Q: The target is a C2 domain-containing protein from rosids, possibly just one domain of it: MAANFQTLEITVISAGNLQLNRKPISKNTSVTVRTDTNSQFRTTNMDTEGGAYPQWNEKLVLDLPTHSKSITVEVQCQTSYGVRTFATATIPASDFVGGYVPEGYLHFLSYRLRDYKGEKNGIINISVRMKVPEMYSSCESSTTVSPSMMGFPAAGNNSFGGNIAIGVPVWYGAYQKNY

The starting minibinder is: MTFDKPQEIMINGKPYTATADIDNKDNEDRLLHFKFDPKATPEDVTIFFPQFEFKDGKWVFVEQ

Folding the sequences together gives this model.
């Protein structure tokens, strides 16, 4: 049945602080995104320049079964024996499926990566967008975000010019540094 | 701090509506979650959110 999956657009943006054998990785890396049902996976090209801070900026398209609960992001390095996964993250589908956010929203997610022992190993940055299948576009009655939540914030009412960095809200950086 | 309400942010002179969720009580591995309206692109997000780096037990904002 065509209603058994949703198209998922994932951009694998970058990773940071990747380690191998407790040292910053210097090997080429790629990322495989896999559904929890193992029904599909897609893999980026290798980053050859970034070392422990690779940048792929690569869009991957997967079909996510409607009963899937998560996707897995696997960071891999090139070795003489082939490609080896050394850090992973599991991203629950609830982060980008459902809720009151209208379909088509772009989800930016930063996730902690972990090695096979569950120990922290870097972070992964992705964006995710769910695409509406054509068969749903005419009759889908998803509840839209209601404007009844009062409190329209005034857009950029910054009379002091430049106290907001270009594209960065002032509140954002204070809490992200604690991780 | 979480943003339960949409806020307007400017990226390269264009306005976007965004909602942030930094509450990770249910999943300690989710470090950041922003939701941008449909006109946003991955390139916009990349410009908006510089890389983060983990140093000394903390995530540190890495400048270009």
């Amino acid at each position: 049945m065509a209603a058994n999956f949703q198209t998922l657009e994932i951009t694998v943006i970058s990773a940071g602080n990747l380690q191998l054998n407790r040292k910053p990785i210097s090997k080429n890396t790629s990322v495989t995104v896999r559904t929890d049902t193992n029904s599909q996976f897609r893999t980026t090209n290798m980053d050859t320049e970034g070392g422990a801070y690779p940048q792929w900026n690569e869009k991957l398209v997967l079909d996510l079964p409607t009963h899937s609960k998560s996707i897995t992001v696997e960071v891999q390095c090139q070795t003489s024996y082939g490609v080896r996964t050394f850090a992973t993250a599991t991203i629950p589908a609830s982060d980008f499926v459902g809720g009151y956010v209208p379909e088509g929203y772009l989800h930016f997610l930063s996730y902690r990566l972990r090695d096979y022992k569950g120990e922290k190993n870097g972070i992964i940055n992705i964006s995710v967008r769910m695409k509406v299948p054509e068969m749903y576009s005419s009759c889908e009655s998803s509840t839209t975000v209601s404007p009844s939540m009062m409190g329209f914030p005034a857009a950029g009412n910054n009379s002091f010019g430049g106290n907001i960095a270009i594209g960065v809200p002032v509140w954002y950086g204070a809490y992200q540094k604690n991780y | 701090m979480t943003f339960d309400k949409p806020q307007e942010i400017m990226i390269n002179g264009k306005p976007y509506t965004a909602t942030a969720d930094i509450d990770n009580k249910d999943n300690e591995d989710r470090l950041l979650h922003f939701k941008f309206d449909p006109k946003a692109t991955p390139e916009d997000v990349t410009i908006f959110f510089p890389q983060f780096e983990f140093k000394d037990g903390k995530w540190v904002f890495v400048e270009q």

A: Every structure and binding effect described here is computed rather than measured.

Q: Round one is p.Lys5Glu/p.Leu31Gly/p.Asp37Lys/p.Phe54Leu. Binder Leu31, on strand 3, pairs backbones with target Ser110 and nestles among Tyr111, Arg112, Ile123 and Tyr179. Asp37 meets target Tyr105, Phe54 grazes target Arg112, and Lys5 has no steady partner. Is predicted recognition compromised?

A: Yes, severely, and no reliable complex emerges. Glycine removes a well-surrounded side chain and may loosen the strand, though the other replacements could share the blame. The start remains the running best.

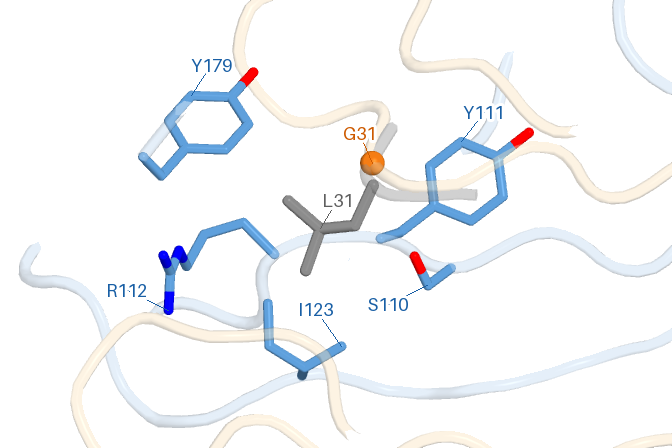
Binder p.Leu31Gly near target Ser110, Tyr111, Arg112 and Ile123, with old side chains gray, new ones orange and target residues blue. The close-ups each come from a single predicted structure, whose polar contacts are dashed; only those that persist from model to model count as bonds in the text.

Q: Binder Phe34, on strand 3, touches target Phe108 and pairs backbones with it. Which direction does predicted binding move with p.Phe34Val?

A: Upward, making this the running best. Valine keeps both interactions as the binder resettles, although binder Lys35 leaves target Val101 and binder Leu31 loses side-chain contact with target Ser110. Valine's preference for strands may help.

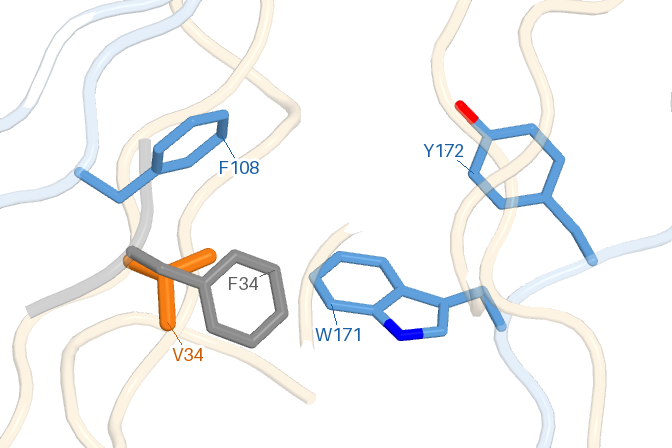
Binder p.Phe34Val with target Phe108, Trp171 and Tyr172.

Q: Its neighbor Lys35 rests against target His107. Is p.Lys35Arg predicted to be the better binder?

A: Yes, and it is carried forward. Arginine touches the same histidine, so the contacts don't explain the gain. Its flat guanidinium group may suit the ring better.

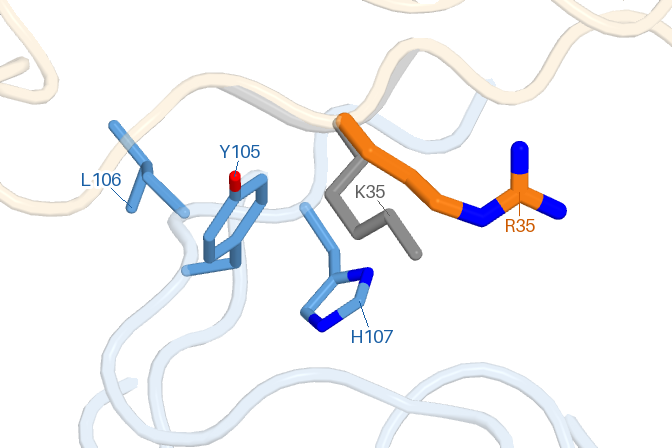
Binder p.Lys35Arg near target Tyr105, Leu106 and His107, with the old binder overlaid on the new pose.

Q: Binder Lys39, in the loop after strand 3, has no lasting target contact. How does p.Lys39Pro change predicted affinity?

A: It drops sharply, so lysine stays. The proline reaches target Gly104 and Tyr105, but binder Pro38 loses both, along with its backbone hydrogen bond to target Arg129. Consecutive prolines may constrain the loop unfavorably.

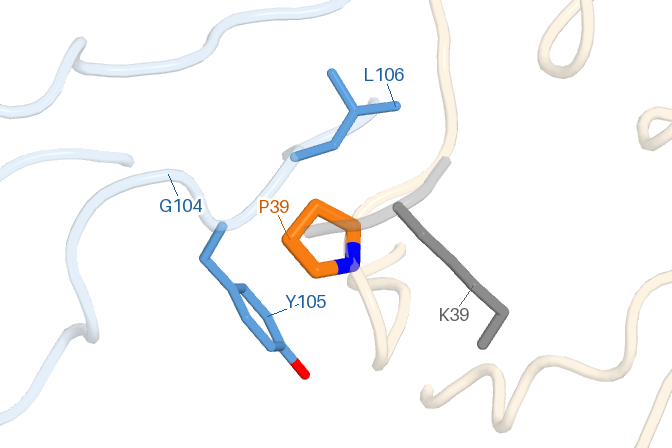
Binder p.Lys39Pro beside target Gly104, Tyr105 and Leu106.

Q: Next is p.Gln7Lys/p.Arg35Lys/p.Ala40Pro/p.Ile47Glu. Binder Arg35 touches target His107, while Ala40 meets target Leu106 and bonds through its backbone to Arg129. Gln7 and Ile47 have no steady partners. Gain, loss, or wash?

A: A large predicted loss, and the set is dropped. Pro40 keeps alanine's contacts and Lys35 adds target Tyr105, but binder Pro38 again loses its partners. Loop distortion and undoing the helpful arginine could both contribute.

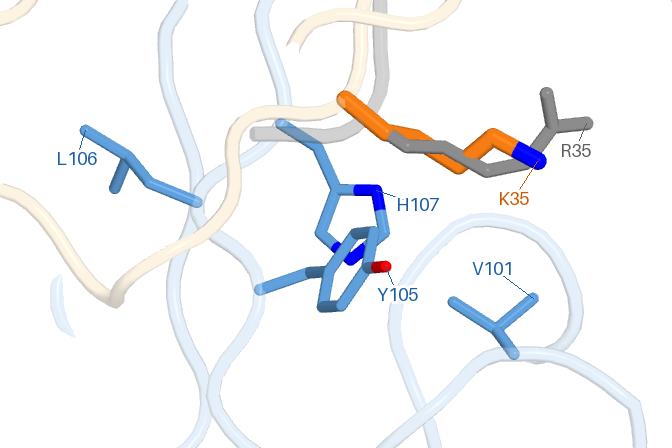
Binder p.Arg35Lys near target Val101, Tyr105 and His107, with the old binder superimposed on the new pose.

Q: Now p.Glu8Arg/p.Asp29Thr/p.Arg30Ile/p.His33Tyr. Binder Asp29 and Arg30 form salt bridges with target Arg114 and Asp95, respectively. His33 hydrogen-bonds to target His107, and Glu8 brushes target Ser159. Does recognition suffer in the model?

A: Yes, heavily, so none is kept. Thr29 and Ile30 only skim the target, and binder Asn27 and Glu28 lose their bonds to target Tyr111 and Arg114. Tyr33 bonds to the target's Asp95 backbone instead of His107. Dismantling this polar network probably matters, but no single cause is isolated.

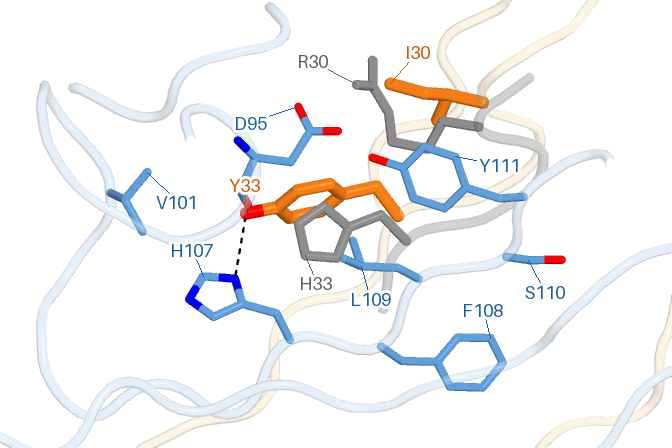
Binder p.Arg30Ile/p.His33Tyr with target Asp95, His107, Leu109 and Tyr111.

Q: Binder Pro38 lies against target Gly104 and Tyr105, its backbone bonded to Arg129. Which way does predicted binding go with p.Pro38Glu?

A: It stays about flat, and the running best is unchanged. Glutamate keeps Gly104 and the backbone bond, while binder Asp37 takes over Tyr105. The proline ring seems dispensable.

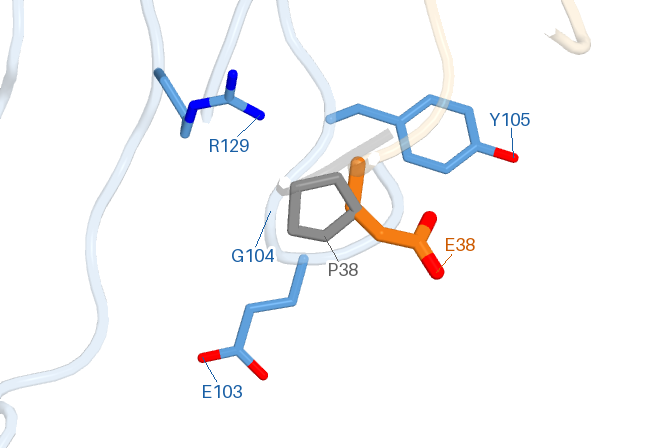
Binder p.Pro38Glu near target Gly104, Tyr105 and Arg129.

Q: Binder Asp29, in the loop before strand 3, touches target Tyr111, pairs backbones with Arg112 and forms a salt bridge with Arg114. Is p.Asp29Gln expected to bind better?

A: No, far worse, so aspartate stays. Glutamine retains the backbone pairing but loses the salt bridge, and binder Asn27 and Glu28 lose their bonds too. New contacts from binder phenylalanines to target Trp171 don't compensate. A short, acidic side chain appears to organize this loop.

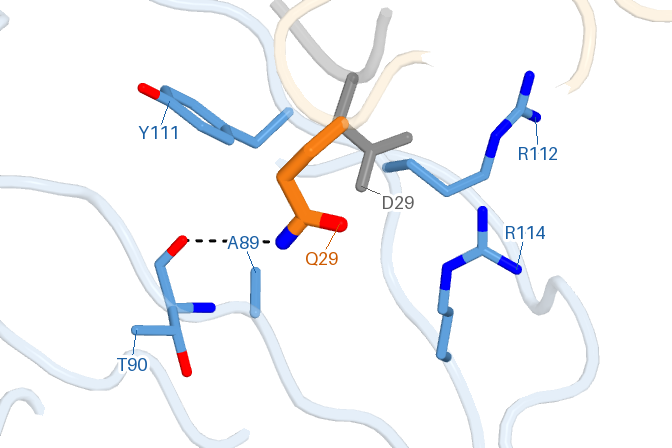
Binder p.Asp29Gln with target Tyr111, Arg112 and Arg114.

Q: Binder Leu32, on strand 3, touches target Phe108 and pairs backbones with Ser110. What does p.Leu32Ile do to affinity?

A: Probably lowers it, and leucine is retained. Isoleucine keeps those interactions and adds target Tyr175, but binder Phe49 and Phe54 leave target Asn125 and Ile123. Branching nearer the backbone may nudge the binder out of position.

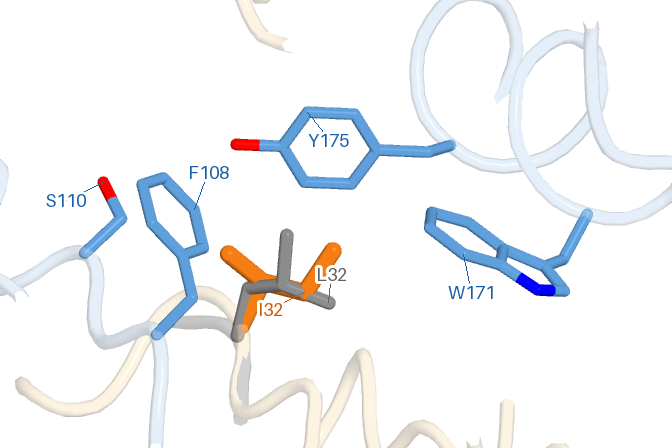
Binder p.Leu32Ile among target Phe108, Ser110, Trp171 and Tyr175.

Q: Binder Ala40 sits against target Leu106, with a backbone bond to Arg129. Quick check on p.Ala40Ser: gain, loss, or wash?

A: A predicted loss, so alanine stays. Serine holds no steady contact. Other binder residues move onto Leu106, but Pro38 loses target Arg129, and Pro42 and Val45 in the helix lose target Thr11 and Phe108. A hydroxyl may be unwelcome beside the nonpolar leucine.

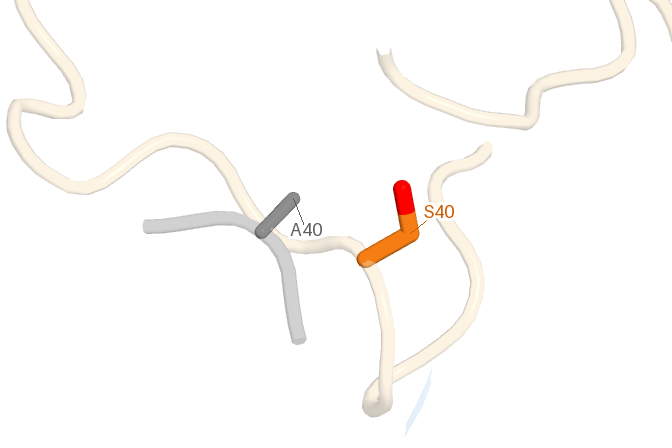
Binder p.Ala40Ser, with the old binder overlaid on the new pose and no target residue near enough to draw.

Q: Binder Arg30, just before strand 3, forms a salt bridge with target Asp95 and lies along Leu109 and Tyr111. Does p.Arg30Ile alone compromise predicted recognition?

A: Yes, and it is discarded. Isoleucine keeps only Tyr111, and binder Asp29 fits less closely against target Arg114. Lost charge and altered shape are both candidate explanations.

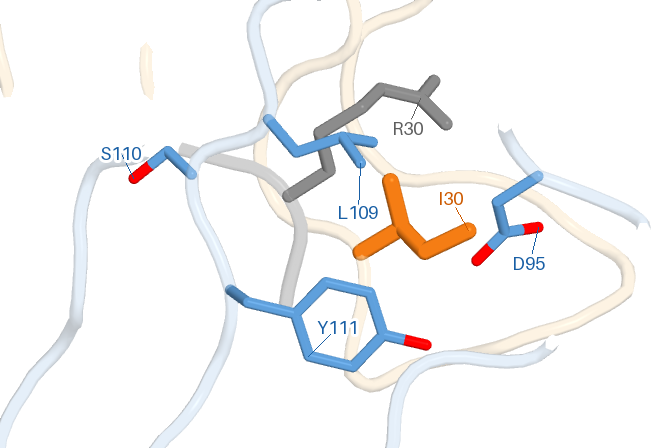
Binder p.Arg30Ile near target Asp95, Leu109 and Tyr111.

Q: Starting from that same arginine, where does modelled binding move with p.Arg30His?

A: Essentially nowhere, and arginine remains in the running best. Histidine also keeps only Tyr111, so the salt bridge appears dispensable. Isoleucine's trouble may instead be its branched, nonpolar shape, whereas a flat, polar group suits the tyrosine.

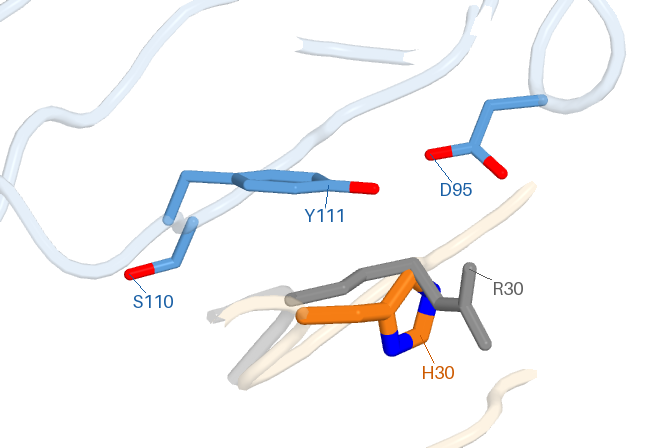
Binder p.Arg30His near target Asp95, Ser110 and Tyr111, with the old binder superimposed on the new pose.

Q: Consider p.Gln7Arg/p.Asn27Phe/p.Leu32Gln/p.Phe36Met. Binder Asn27 hydrogen-bonds to target Tyr111, Leu32 contacts target Phe108 and Ser110, and Phe36 pairs backbones with target Leu106. Gln7 has no regular partner. Is this predicted to be the better binder?

A: No, much worse, and it is set aside. The binder cannot be placed reliably. Removing asparagine's polar group and putting glutamine beside Phe108 are plausible but unseparated causes.

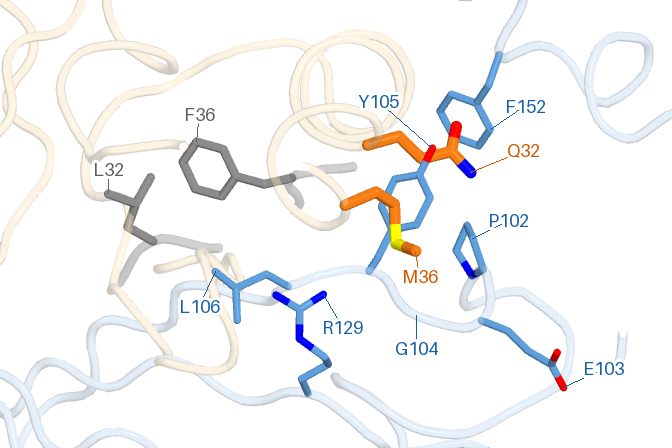
Binder p.Leu32Gln/p.Phe36Met overlaid on the earlier design's pose, with target Tyr105, Leu106 and Arg129.

Q: Binder His33, midway along strand 3, touches target Asp95 and Leu109 and hydrogen-bonds to His107. How does p.His33Leu change affinity?

A: The prediction is lower, so histidine stays. Leucine retains only Leu109, and binder Val34 loses side-chain contact with target Phe108. This partly polar site seems to need more than hydrophobic bulk.

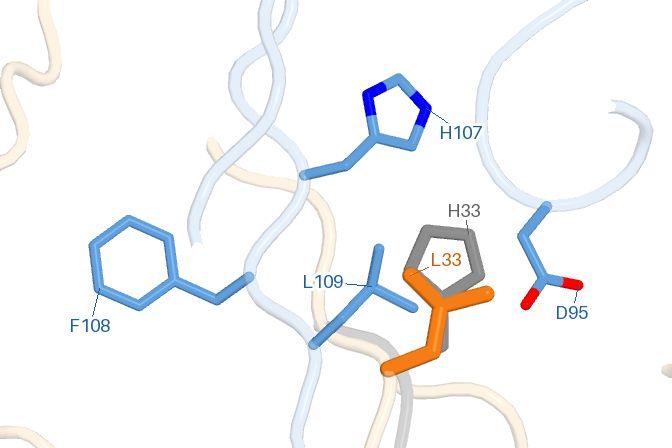
Binder p.His33Leu near target Asp95, His107 and Leu109, with the old binder overlaid on the new pose.

Q: Next comes p.Glu8Asp/p.Leu32Val/p.Phe36Gln/p.Asp37Glu. Binder Leu32 and Phe36 pair backbones with target Ser110 and Leu106, and Leu32 touches Phe108. Glu8 grazes target Ser159, and Asp37 grazes target Tyr105 and Leu106. Gain, loss, or wash?

A: A large predicted loss, with no dependable arrangement of the complex, so nothing carries forward. Shrinking Leu32 and making position 36 polar might undermine the pairing strand, though neither is tested alone.

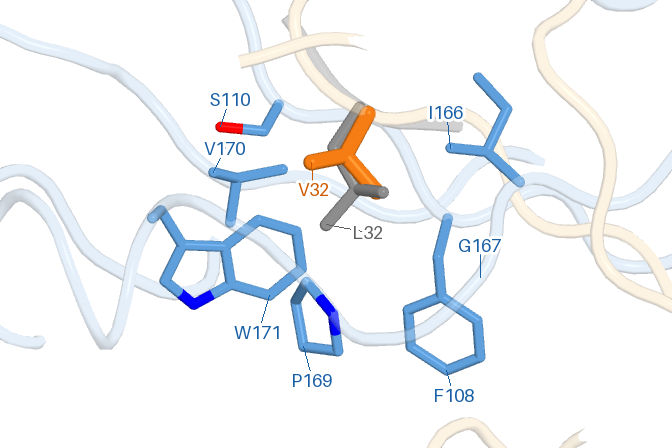
Binder p.Leu32Val near target Phe108, Ser110, Pro169 and Trp171.

Q: Now p.Lys25Pro/p.Pro38Glu/p.Phe49Ile/p.Trp59Tyr. Binder Lys25 has no steady partner, and Pro38 meets target Gly104, Tyr105 and Arg129. Phe49, in the helix, touches target Phe108 and Asn125, while Trp59, on strand 5, hydrogen-bonds to target Ser110. Is predicted recognition compromised?

A: No, it improves, and this becomes the running best. Tyr59 keeps the Ser110 bond, Ile49 keeps Phe108 but not Asn125, and Glu38 hands Tyr105 to binder Asp37. Pro25 stays clear of the target and might stiffen its loop. The contacts don't explain the gain, and only p.Pro38Glu has been tested alone, with a neutral result.

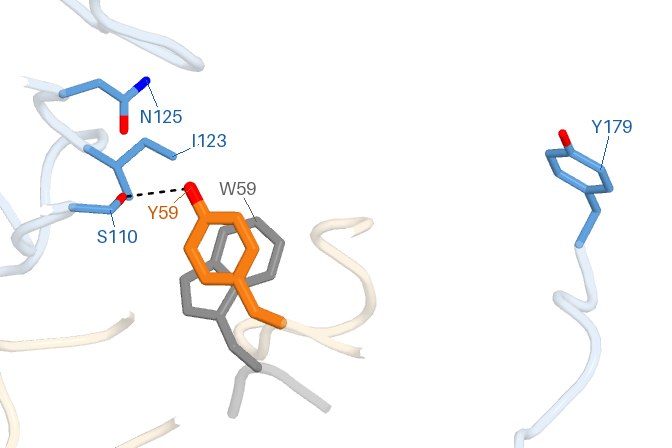
Binder p.Trp59Tyr with target Ser110, Ile123, Asn125 and Tyr179.

Q: Binder Val45, in the helix, rests on target Leu106 and Phe108. Which direction does computed binding take with p.Val45Leu?

A: Steeply downward, so valine stays. Leucine keeps both partners and reaches target Ile13, as does binder Ile49. Added contact is no guarantee of fit: the longer side chain may wedge the helix into a poorer position.

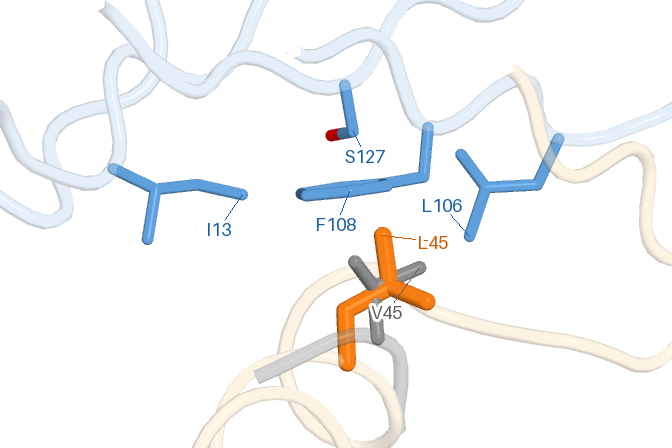
Binder p.Val45Leu among target Ile13, Leu106 and Phe108, with the old binder superimposed on the new pose.

Q: Binder Lys39 still has no steady contact, but now follows glutamate. Is p.Lys39Pro predicted to bind better in this setting?

A: No, far worse, and it is rejected. Proline only brushes target Gly104 and Arg129, while binder Glu38 loses its backbone bond to Arg129. Consecutive prolines therefore cannot be the whole explanation; proline at 39 itself seems to misdirect the backbone.

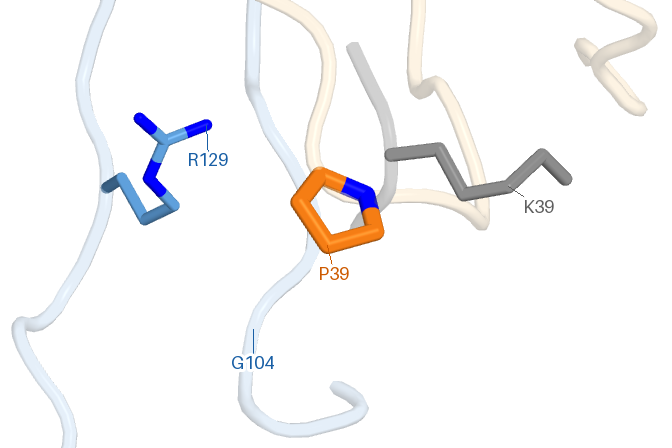
Binder p.Lys39Pro near target Gly104 and Arg129.

Q: Which design is best overall?

A: The round sixteen design, which differs from the start by p.Lys25Pro/p.Phe34Val/p.Lys35Arg/p.Pro38Glu/p.Phe49Ile/p.Trp59Tyr. It is predicted to bind far better, with a confidently modelled interface.

Its sequence is: MTFDKPQEIMINGKPYTATADIDNPDNEDRLLHVRFDEKATPEDVTIFIPQFEFKDGKYVFVEQ

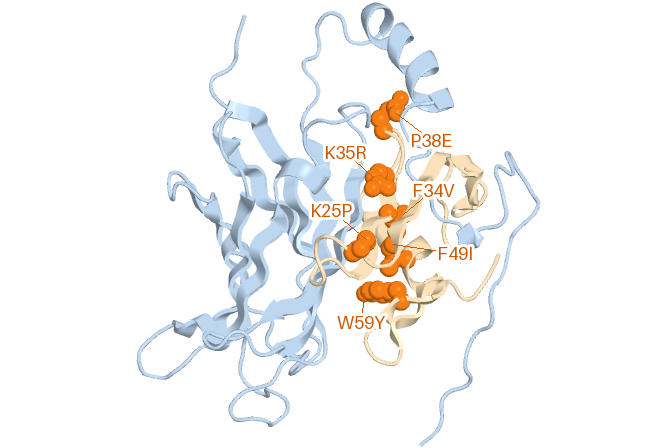
The final complex, with the target pale blue, the binder pale orange and side chains differing from the start as orange spheres.

Q: What does this target want from a binder?

A: The predictions favor a binder strand, residues 31 to 36, paired with target Leu106, Phe108 and Ser110. Along it they favor leucine at 32 and valine at 34 against target Phe108, with histidine at 33 and arginine at 35 beside target His107. Leu31 and Phe36 look worth keeping, though they are only changed alongside other residues.

Before the strand, the preference is for aspartate at 29, supported by Asn27 and Glu28, facing target Tyr111 and Arg114, and for arginine or histidine at 30. After it, the backbone at 38 and 40 should reach target Arg129, with proline or glutamate at 38 and alanine at 40. Compact Val45 suits target Leu106 and Phe108, while Ile49 and Tyr59 are compatible with target Phe108 and Ser110.

The predictions argue against proline at 39, glutamine at 29, isoleucine at 30 or 32, leucine at 33 or 45, and serine at 40.